Fitting a minibinder to a MurNAc-LAA domain

How can a small protein cover oily side chains while also satisfying the charged and polar groups around them? That is the problem posed by this site on the MurNAc-LAA domain-containing protein of Biomaibacter acetigenes, where leucines and isoleucines lie near glutamines, lysines and arginines. Every structure and outcome here is a prediction, with no affinity measurement behind it.

The target sequence is: MQAQEGFDRQGGYNKQSASGSFLSIHVNAERSSINTRGPMVFYFRGSDESSRLAGFLQRRLEEAYGSSGQKVKARKPISNSSLFLLCNTNVPGAIVELGFITNPQDRALLTTKEFQQKLSQHILYALKDYF

The 67-residue starting binder, our first running best, is: DDDDDEKFLLDEKSTVIAEIKIDDDTLTVTVTFVDKDGNSLTNTNTGDLDGDDDDVTYEETYTRKKV

Computed backbone of the complex, before any changes:
């Protein structure tokens, strides 16, 4: 049994970080196509730094899949100008969709402890690449 | 079938929480996965910005919330 540790509850900001970068992380779903799979990263179209951050995230997340024996189609990060969260940040930011829970292969990975740690580790790798 | 009985099943919506901290050259990324029952697994990875990927350390914390 592990005890929960409290992190940054008192010192944390909302979803926007003033310290360096902003990440919002989700799991994707495409109910009309169970064959859609793989990580996707979105960034604010007006930000060169967010584009650069998203590029590192996209590549490292694809590497996480490949290292688990699940090579996925390479993607470019997707620019967006209408997402409220992306438009209202003062720091570089991205929205990360880790994979599609509606895809059986992605779901099999996303629901394992090992892959969740691998994704977390690769997010750190991408931020190291960026900074 | 959109439901599985896996203990770390994620929702379609935001069930992953990430926090990023940079202190000098030290980067800490904390990612929390919450399953459908409210149990959470938190992965905290720490590394130097200029360090090797192999030098990244991590800690896992599992918390039951609906027991």
């Amino acid at each position: 049994m592990q005890a929960q540790e409290g992190f940054d509850r008192q010192g944390g900001y909302n979803k926007q970080s003033a310290s360096g970068s902003f990440l919002s992380i989700h799991v994707n779903a495409e109910r009309s196509s169970i064959n859609t799979r793989g990580p996707m990263v979105f960034y604010f179209r007006g930000s060169d730094e967010s584009s650069r951050l998203a590029g590192f995230l996209q590549r490292r997340l694809e590497e996480a899949y490949g290292s688990s024996g699940q090579k996925v189609k390479a993607r470019k990060p997707i620019s967006n100008s209408s997402l409220f969260l992306l438009c209202n940040t003062n720091v570089p930011g991205a929205i990360v969709e880790l994979g599609f829970i509606t895809n059986p292969q992605d779901r099999a990975l996303l629901t394992t402890k090992e892959f969740q740690q691998k994704l977390s580790q690769h997010i750190l790798y991408a931020l190291k690449d960026y900074f | 079938d959109d439901d599985d009985d896996e203990k770390f099943l994620l929702d379609e919506k935001s069930t992953v929480i990430a926090e990023i901290k940079i202190d000098d050259d030290t980067l800490t990324v904390t990612v929390t996965f919450v399953d459908k029952d409210g149990n959470s697994l938190t992965n905290t990875n720490t590394g130097d910005l200029d360090g090797d990927d192999d030098d990244v350390t991590y800690e896992e914390t599992y918390t039951r919330k609906k027991v």

Take two changes to the binder, T to L at position 46 and L to M at position 49. T46 grazes target L124, and loop residue L49 rests on target F131. Does the pair hurt or help? It hurts predicted binding badly, leaving no reliable pose. Flexible methionine may fit F131 less well, but the changes cannot be judged separately.

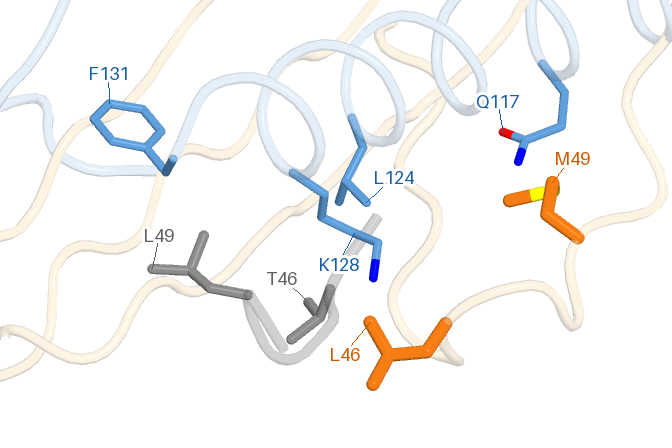
Binder changes T to L at 46 and L to M at 49, laid onto the earlier pose near target L124 and F131, with old side chains gray, new ones orange and target residues blue. Only one of the repeated predictions is pictured each time, with dashes for its possible hydrogen bonds; the description keeps to bonds found in a majority of the models.

Binder F33, in the second strand, packs against target L98 and Q116. Is a mutant with F to T at position 33 predicted to bind more strongly? No, it appears far weaker, and its placement becomes uncertain. Threonine is probably too small to fill the space the ring occupies.

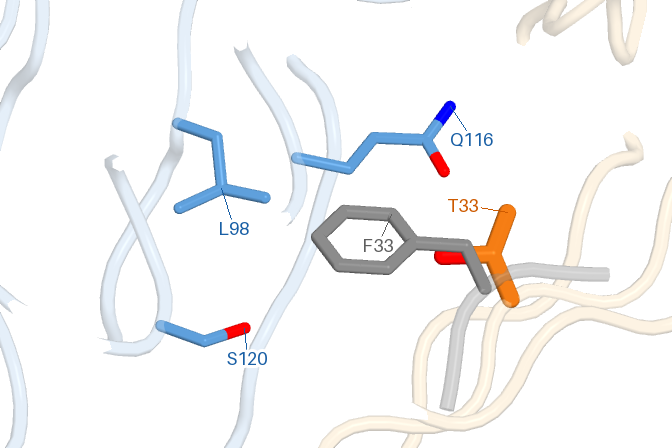
F to T at position 33, with target L98, Q116 and S120.

Binder S14 has no steady partner, while N45 hydrogen-bonds to target Q117 and lies against Q121 and L124. Could S to T at position 14 with N to A at position 45 weaken the interaction? Yes, it likely does, and no dependable pose emerges. Losing the amide is a plausible cause, though position 14 may contribute.

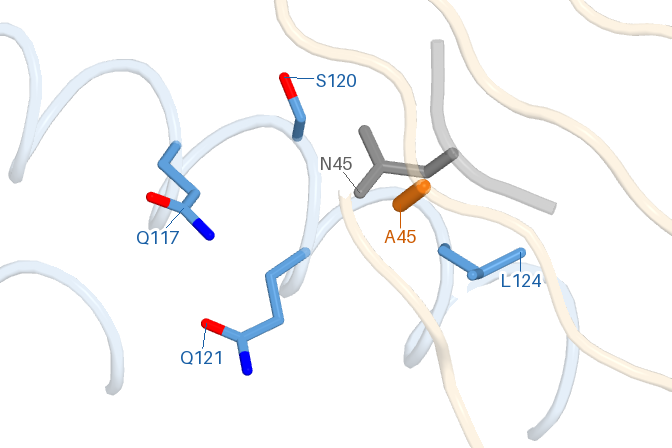
N to A at position 45, with target Q117, S120, Q121 and L124.

Binder loop residue D53 forms salt bridges with target R60 and K128 and touches Y125. Is it true that D to V at position 53 would impair recognition? True, predicted recognition suffers. Valine keeps Y125 but loses the salt bridges, and binder V56 slips off Y125. An oily group probably suits these charged neighbors poorly.

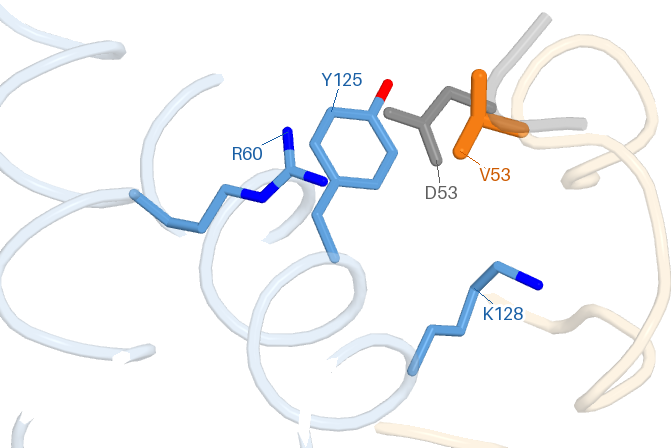
D to V at position 53, with target R60, Y125 and K128.

Binder E59, in the fourth strand, makes no lasting target contact. Does E to Q at position 59 hurt or help? It hurts in the prediction. Glutamine finds no partner either, so the contacts offer no explanation.

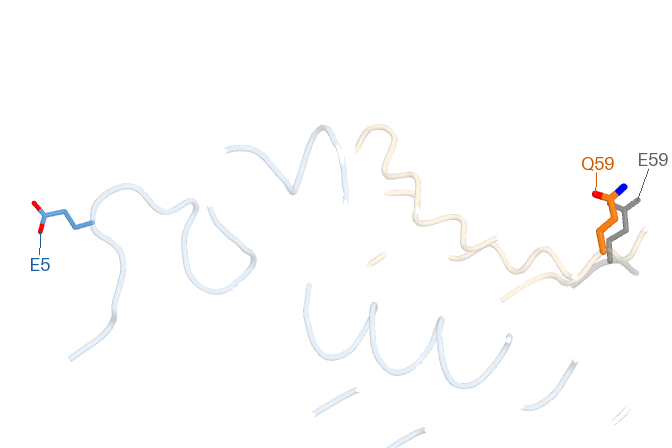
E to Q at position 59, with target E5.

Return to binder N45, with its hydrogen bond to target Q117 and packing on Q121 and L124. Should N to T at position 45 bind more strongly? No, predicted binding is much weaker, with no trustworthy pose. Like alanine, threonine lacks the amide and its reach, which this spot seems to need.

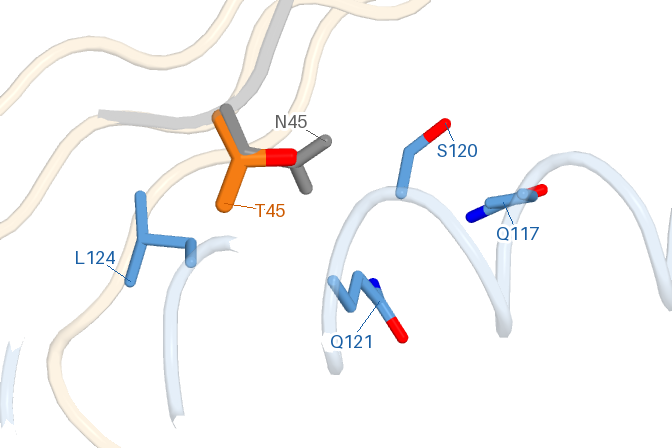
N to T at position 45, with target Q117, S120, Q121 and L124.

Binder F33 sits on target L98 and Q116, and G47 brushes L124. Could F to T at position 33 with G to W at position 47 weaken the interaction? Yes, the predicted loss is large and the pose unresolved. The change at 33 is damaging alone, so we learn only that tryptophan does not rescue it.

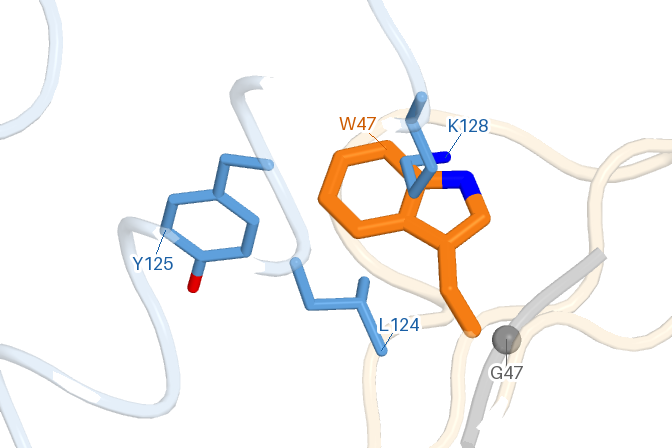
G to W at position 47, laid onto the earlier pose near target L124, Y125 and K128.

Binder L41 leans on target K113, while T61 has no regular contact. Would L to V at position 41 with T to P at position 61 impair recognition? No, predicted recognition holds steady. V41 still meets K113, and P61 has no partner. As the pose shifts, gains such as a hydrogen bond from binder T63 to K113 may offset the lost bridge from D53 to target K128. The starting design remains the running best.

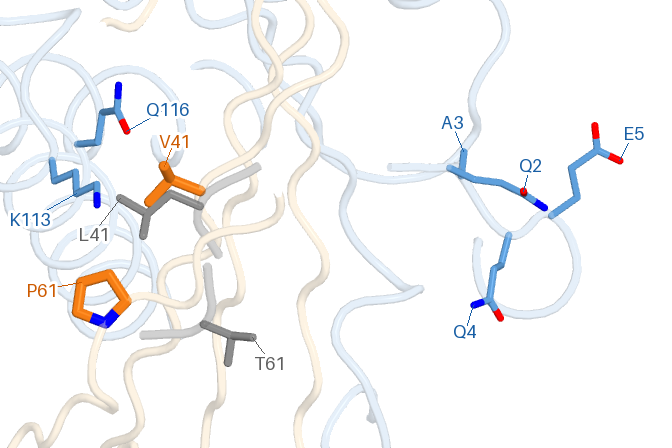
L to V at position 41 and T to P at position 61, with target residues including E5, K113 and Q116.

Binder T42, in the third strand, has no stable target contact. Does T to L at position 42 hurt or help? It sharply hurts predicted binding, and no convincing pose remains. Contacts do not explain this, although threonine does favor strands more than leucine.

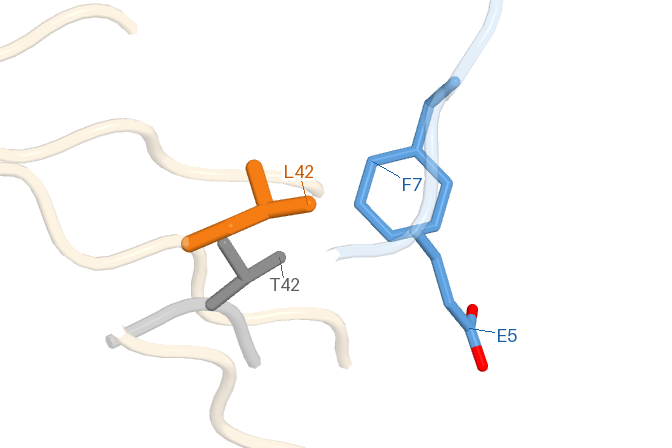
T to L at position 42, laid onto the earlier pose near target E5 and F7.

Consider again binder L41, lying against target K113. Is L to R at position 41 predicted to bind more strongly? Yes, it appears to, and this mutant becomes the running best. Arginine keeps the packing and hydrogen-bonds to target Q116 and the T111 backbone, while a shifted pose brings binder E12 onto target I101. Its long stem probably does leucine's job while its tip reaches polar partners.

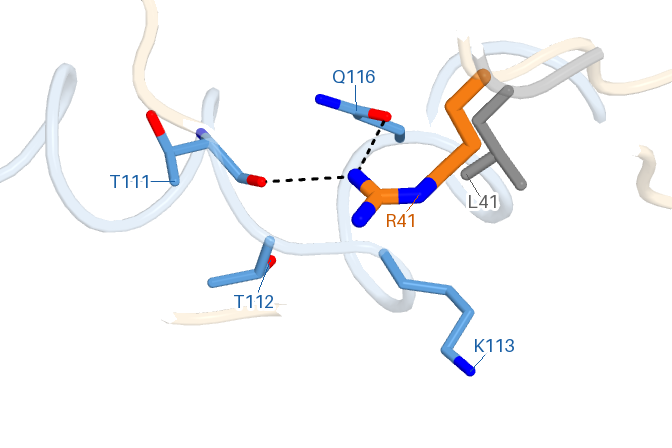
L to R at position 41, with target T111, T112, K113 and Q116.

Binder F8 now skims target T111 and Q116, and D53 touches Y125 and pairs with K128. Could F to M at position 8 with D to S at position 53 weaken the interaction? Unlikely; it should stay similar, and neither change is kept. M8 remains peripheral and S53 retains Y125. Binder N43 settles on Q116, while R41 loses its bond to T111. The salt bridge seems dispensable here, perhaps because serine, unlike valine, is polar.

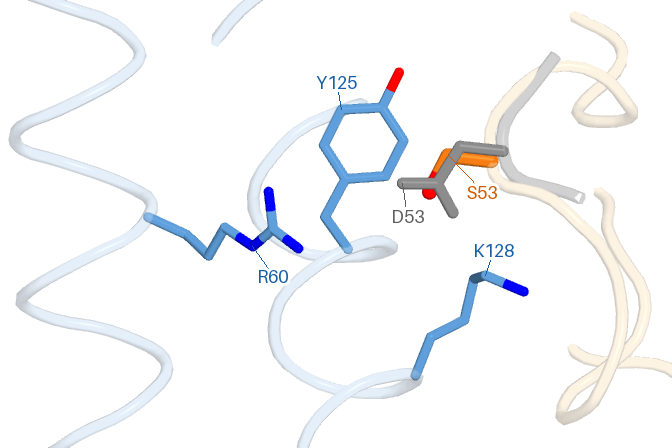
D to S at position 53, with target R60, Y125 and K128.

Binder A18 packs on target I25, and N43 now only grazes Q116, Q117 and S120. Is it true that A to V at position 18 with N to H at position 43 would impair recognition? Not true; predicted recognition improves, and both changes join the running best. V18 reaches target L23 as well as I25. H43 packs on Q116, Q117 and S120 and hydrogen-bonds to Q116. Binder F8 and N45 gain hydrogen bonds to target T111 and S120, respectively. Each larger side chain may fill a gap, but neither earns the credit alone.

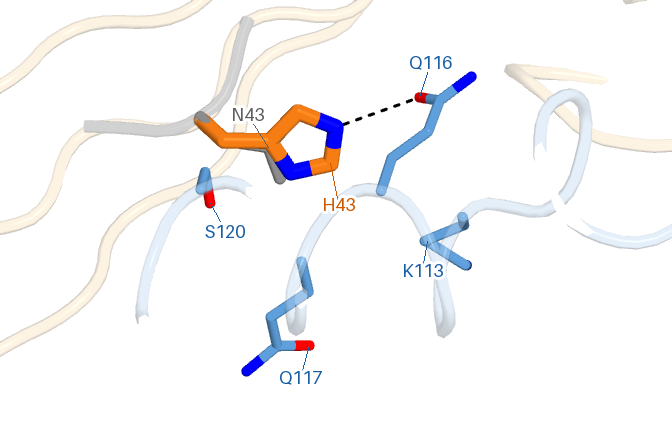
N to H at position 43, with target K113, Q116, Q117 and S120.

Binder V56 rests on target L124. Does V to Y at position 56 hurt or help? Neither, by prediction, so valine stays. Tyrosine adds packing on Q121 and Y125 and a hydrogen bond to Q121, while a backbone bond to target K128 passes from binder D48 to D52. More contact need not mean a better design.

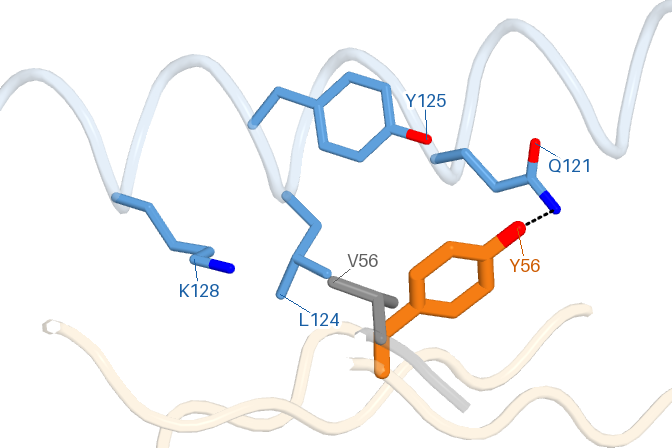
V to Y at position 56, with target Q121, L124, Y125 and K128.

Binder V16 touches target I25 and L98, and V56 touches L124. Is V to I at position 16 with V to Y at position 56 predicted to bind more strongly? No, it appears comparable and is set aside. The pose shifts, Y56 makes the same contacts as before, and I16 swaps L98 for target H26, perhaps an even trade.

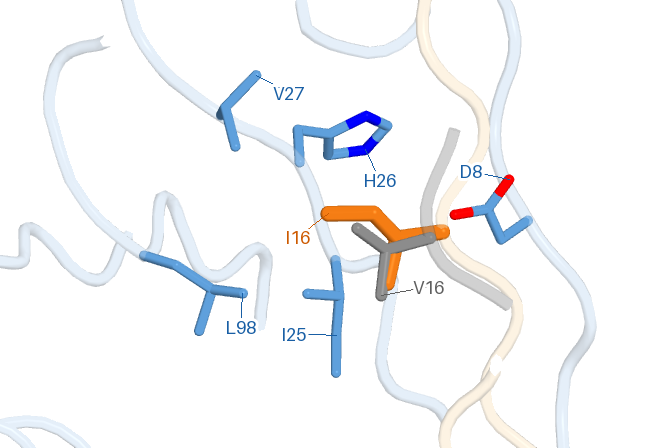
V to I at position 16, with target I25, H26, V27 and L98.

Binder E12 packs on target A29 and I101 and pairs with R31, while V16 meets I25 and L98. Could E to D at position 12 with V to I at position 16 weaken the interaction? Unlikely; it should stay similar, leaving the running best unchanged. The shorter acid keeps only the salt bridge, I16 again trades L98 for H26, and binder F8 and R41 lose their bonds to T111. Charge may matter more than length at position 12.

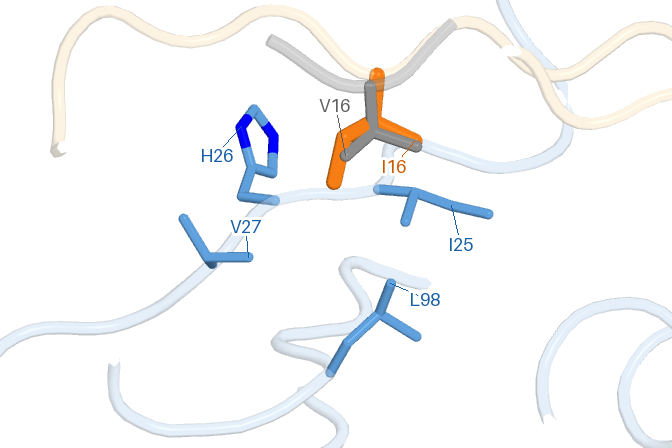
V to I at position 16, near target I25, H26 and L98.

Binder F8 hydrogen-bonds through its backbone to target T111, and F33 covers L98 and Q116. Would F to G at position 8 with F to Y at position 33 impair recognition? Yes, predicted recognition declines. Y33 keeps its packing, but G8 hardly reaches T111, binder L10 moves from T111 to target V27, and R41 loses its hydrogen bonds. A looser loop or the added hydroxyl could be responsible.

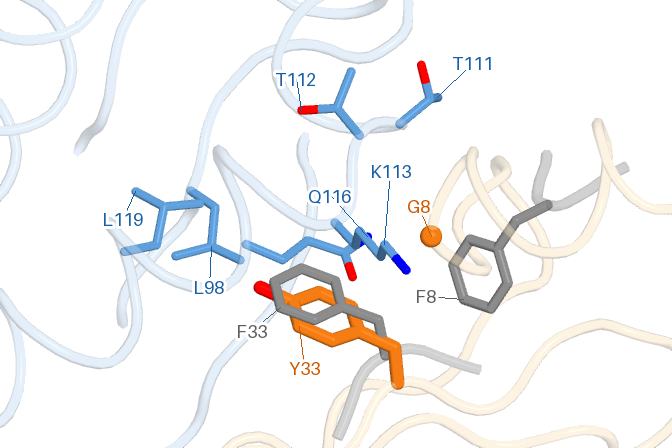
F to G at position 8 and F to Y at position 33, with target L98, T111, K113 and Q116.

The best design overall carries A to V at position 18, L to R at position 41 and N to H at position 43. It is predicted to bind far better than the start, with a confidently modelled interface.

Its sequence is: DDDDDEKFLLDEKSTVIVEIKIDDDTLTVTVTFVDKDGNSRTHTNTGDLDGDDDDVTYEETYTRKKV

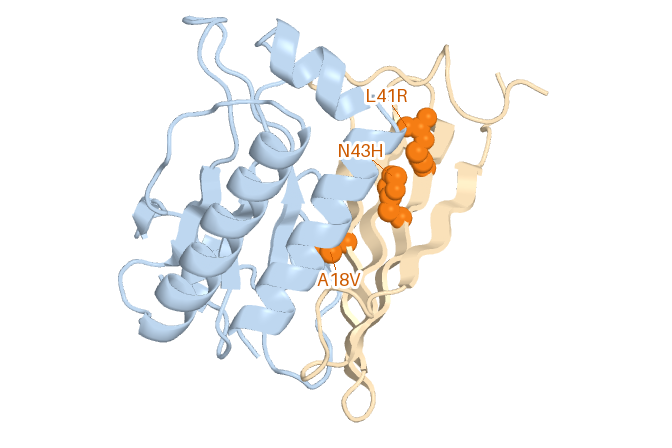
The final complex, with the target pale blue, the binder pale orange and side chains that differ from the start as orange spheres.

What does this target want? The predictions favor oily binder side chains at 16, 18, 20, 22, 27 and 49 over target L23, I25, L98, L124, L127 and F131, though several of these positions go untested, and phenylalanine at 33 against L98 and Q116. Along the helix running from target K113 to Q121, they favor polar groups with reach: arginine at 41, asparagine at 45, and histidine at 43, tested only alongside valine at 18. At the edges, they favor an acid at 12 facing target R31 and a polar residue at 53 near R60 and K128.

The predictions disfavor threonine at 33 or 45 and valine at 53, and offer no reward for extra bulk at 56. They also warn against assuming that binder residues without steady contacts, such as T42 and E59, are free to change.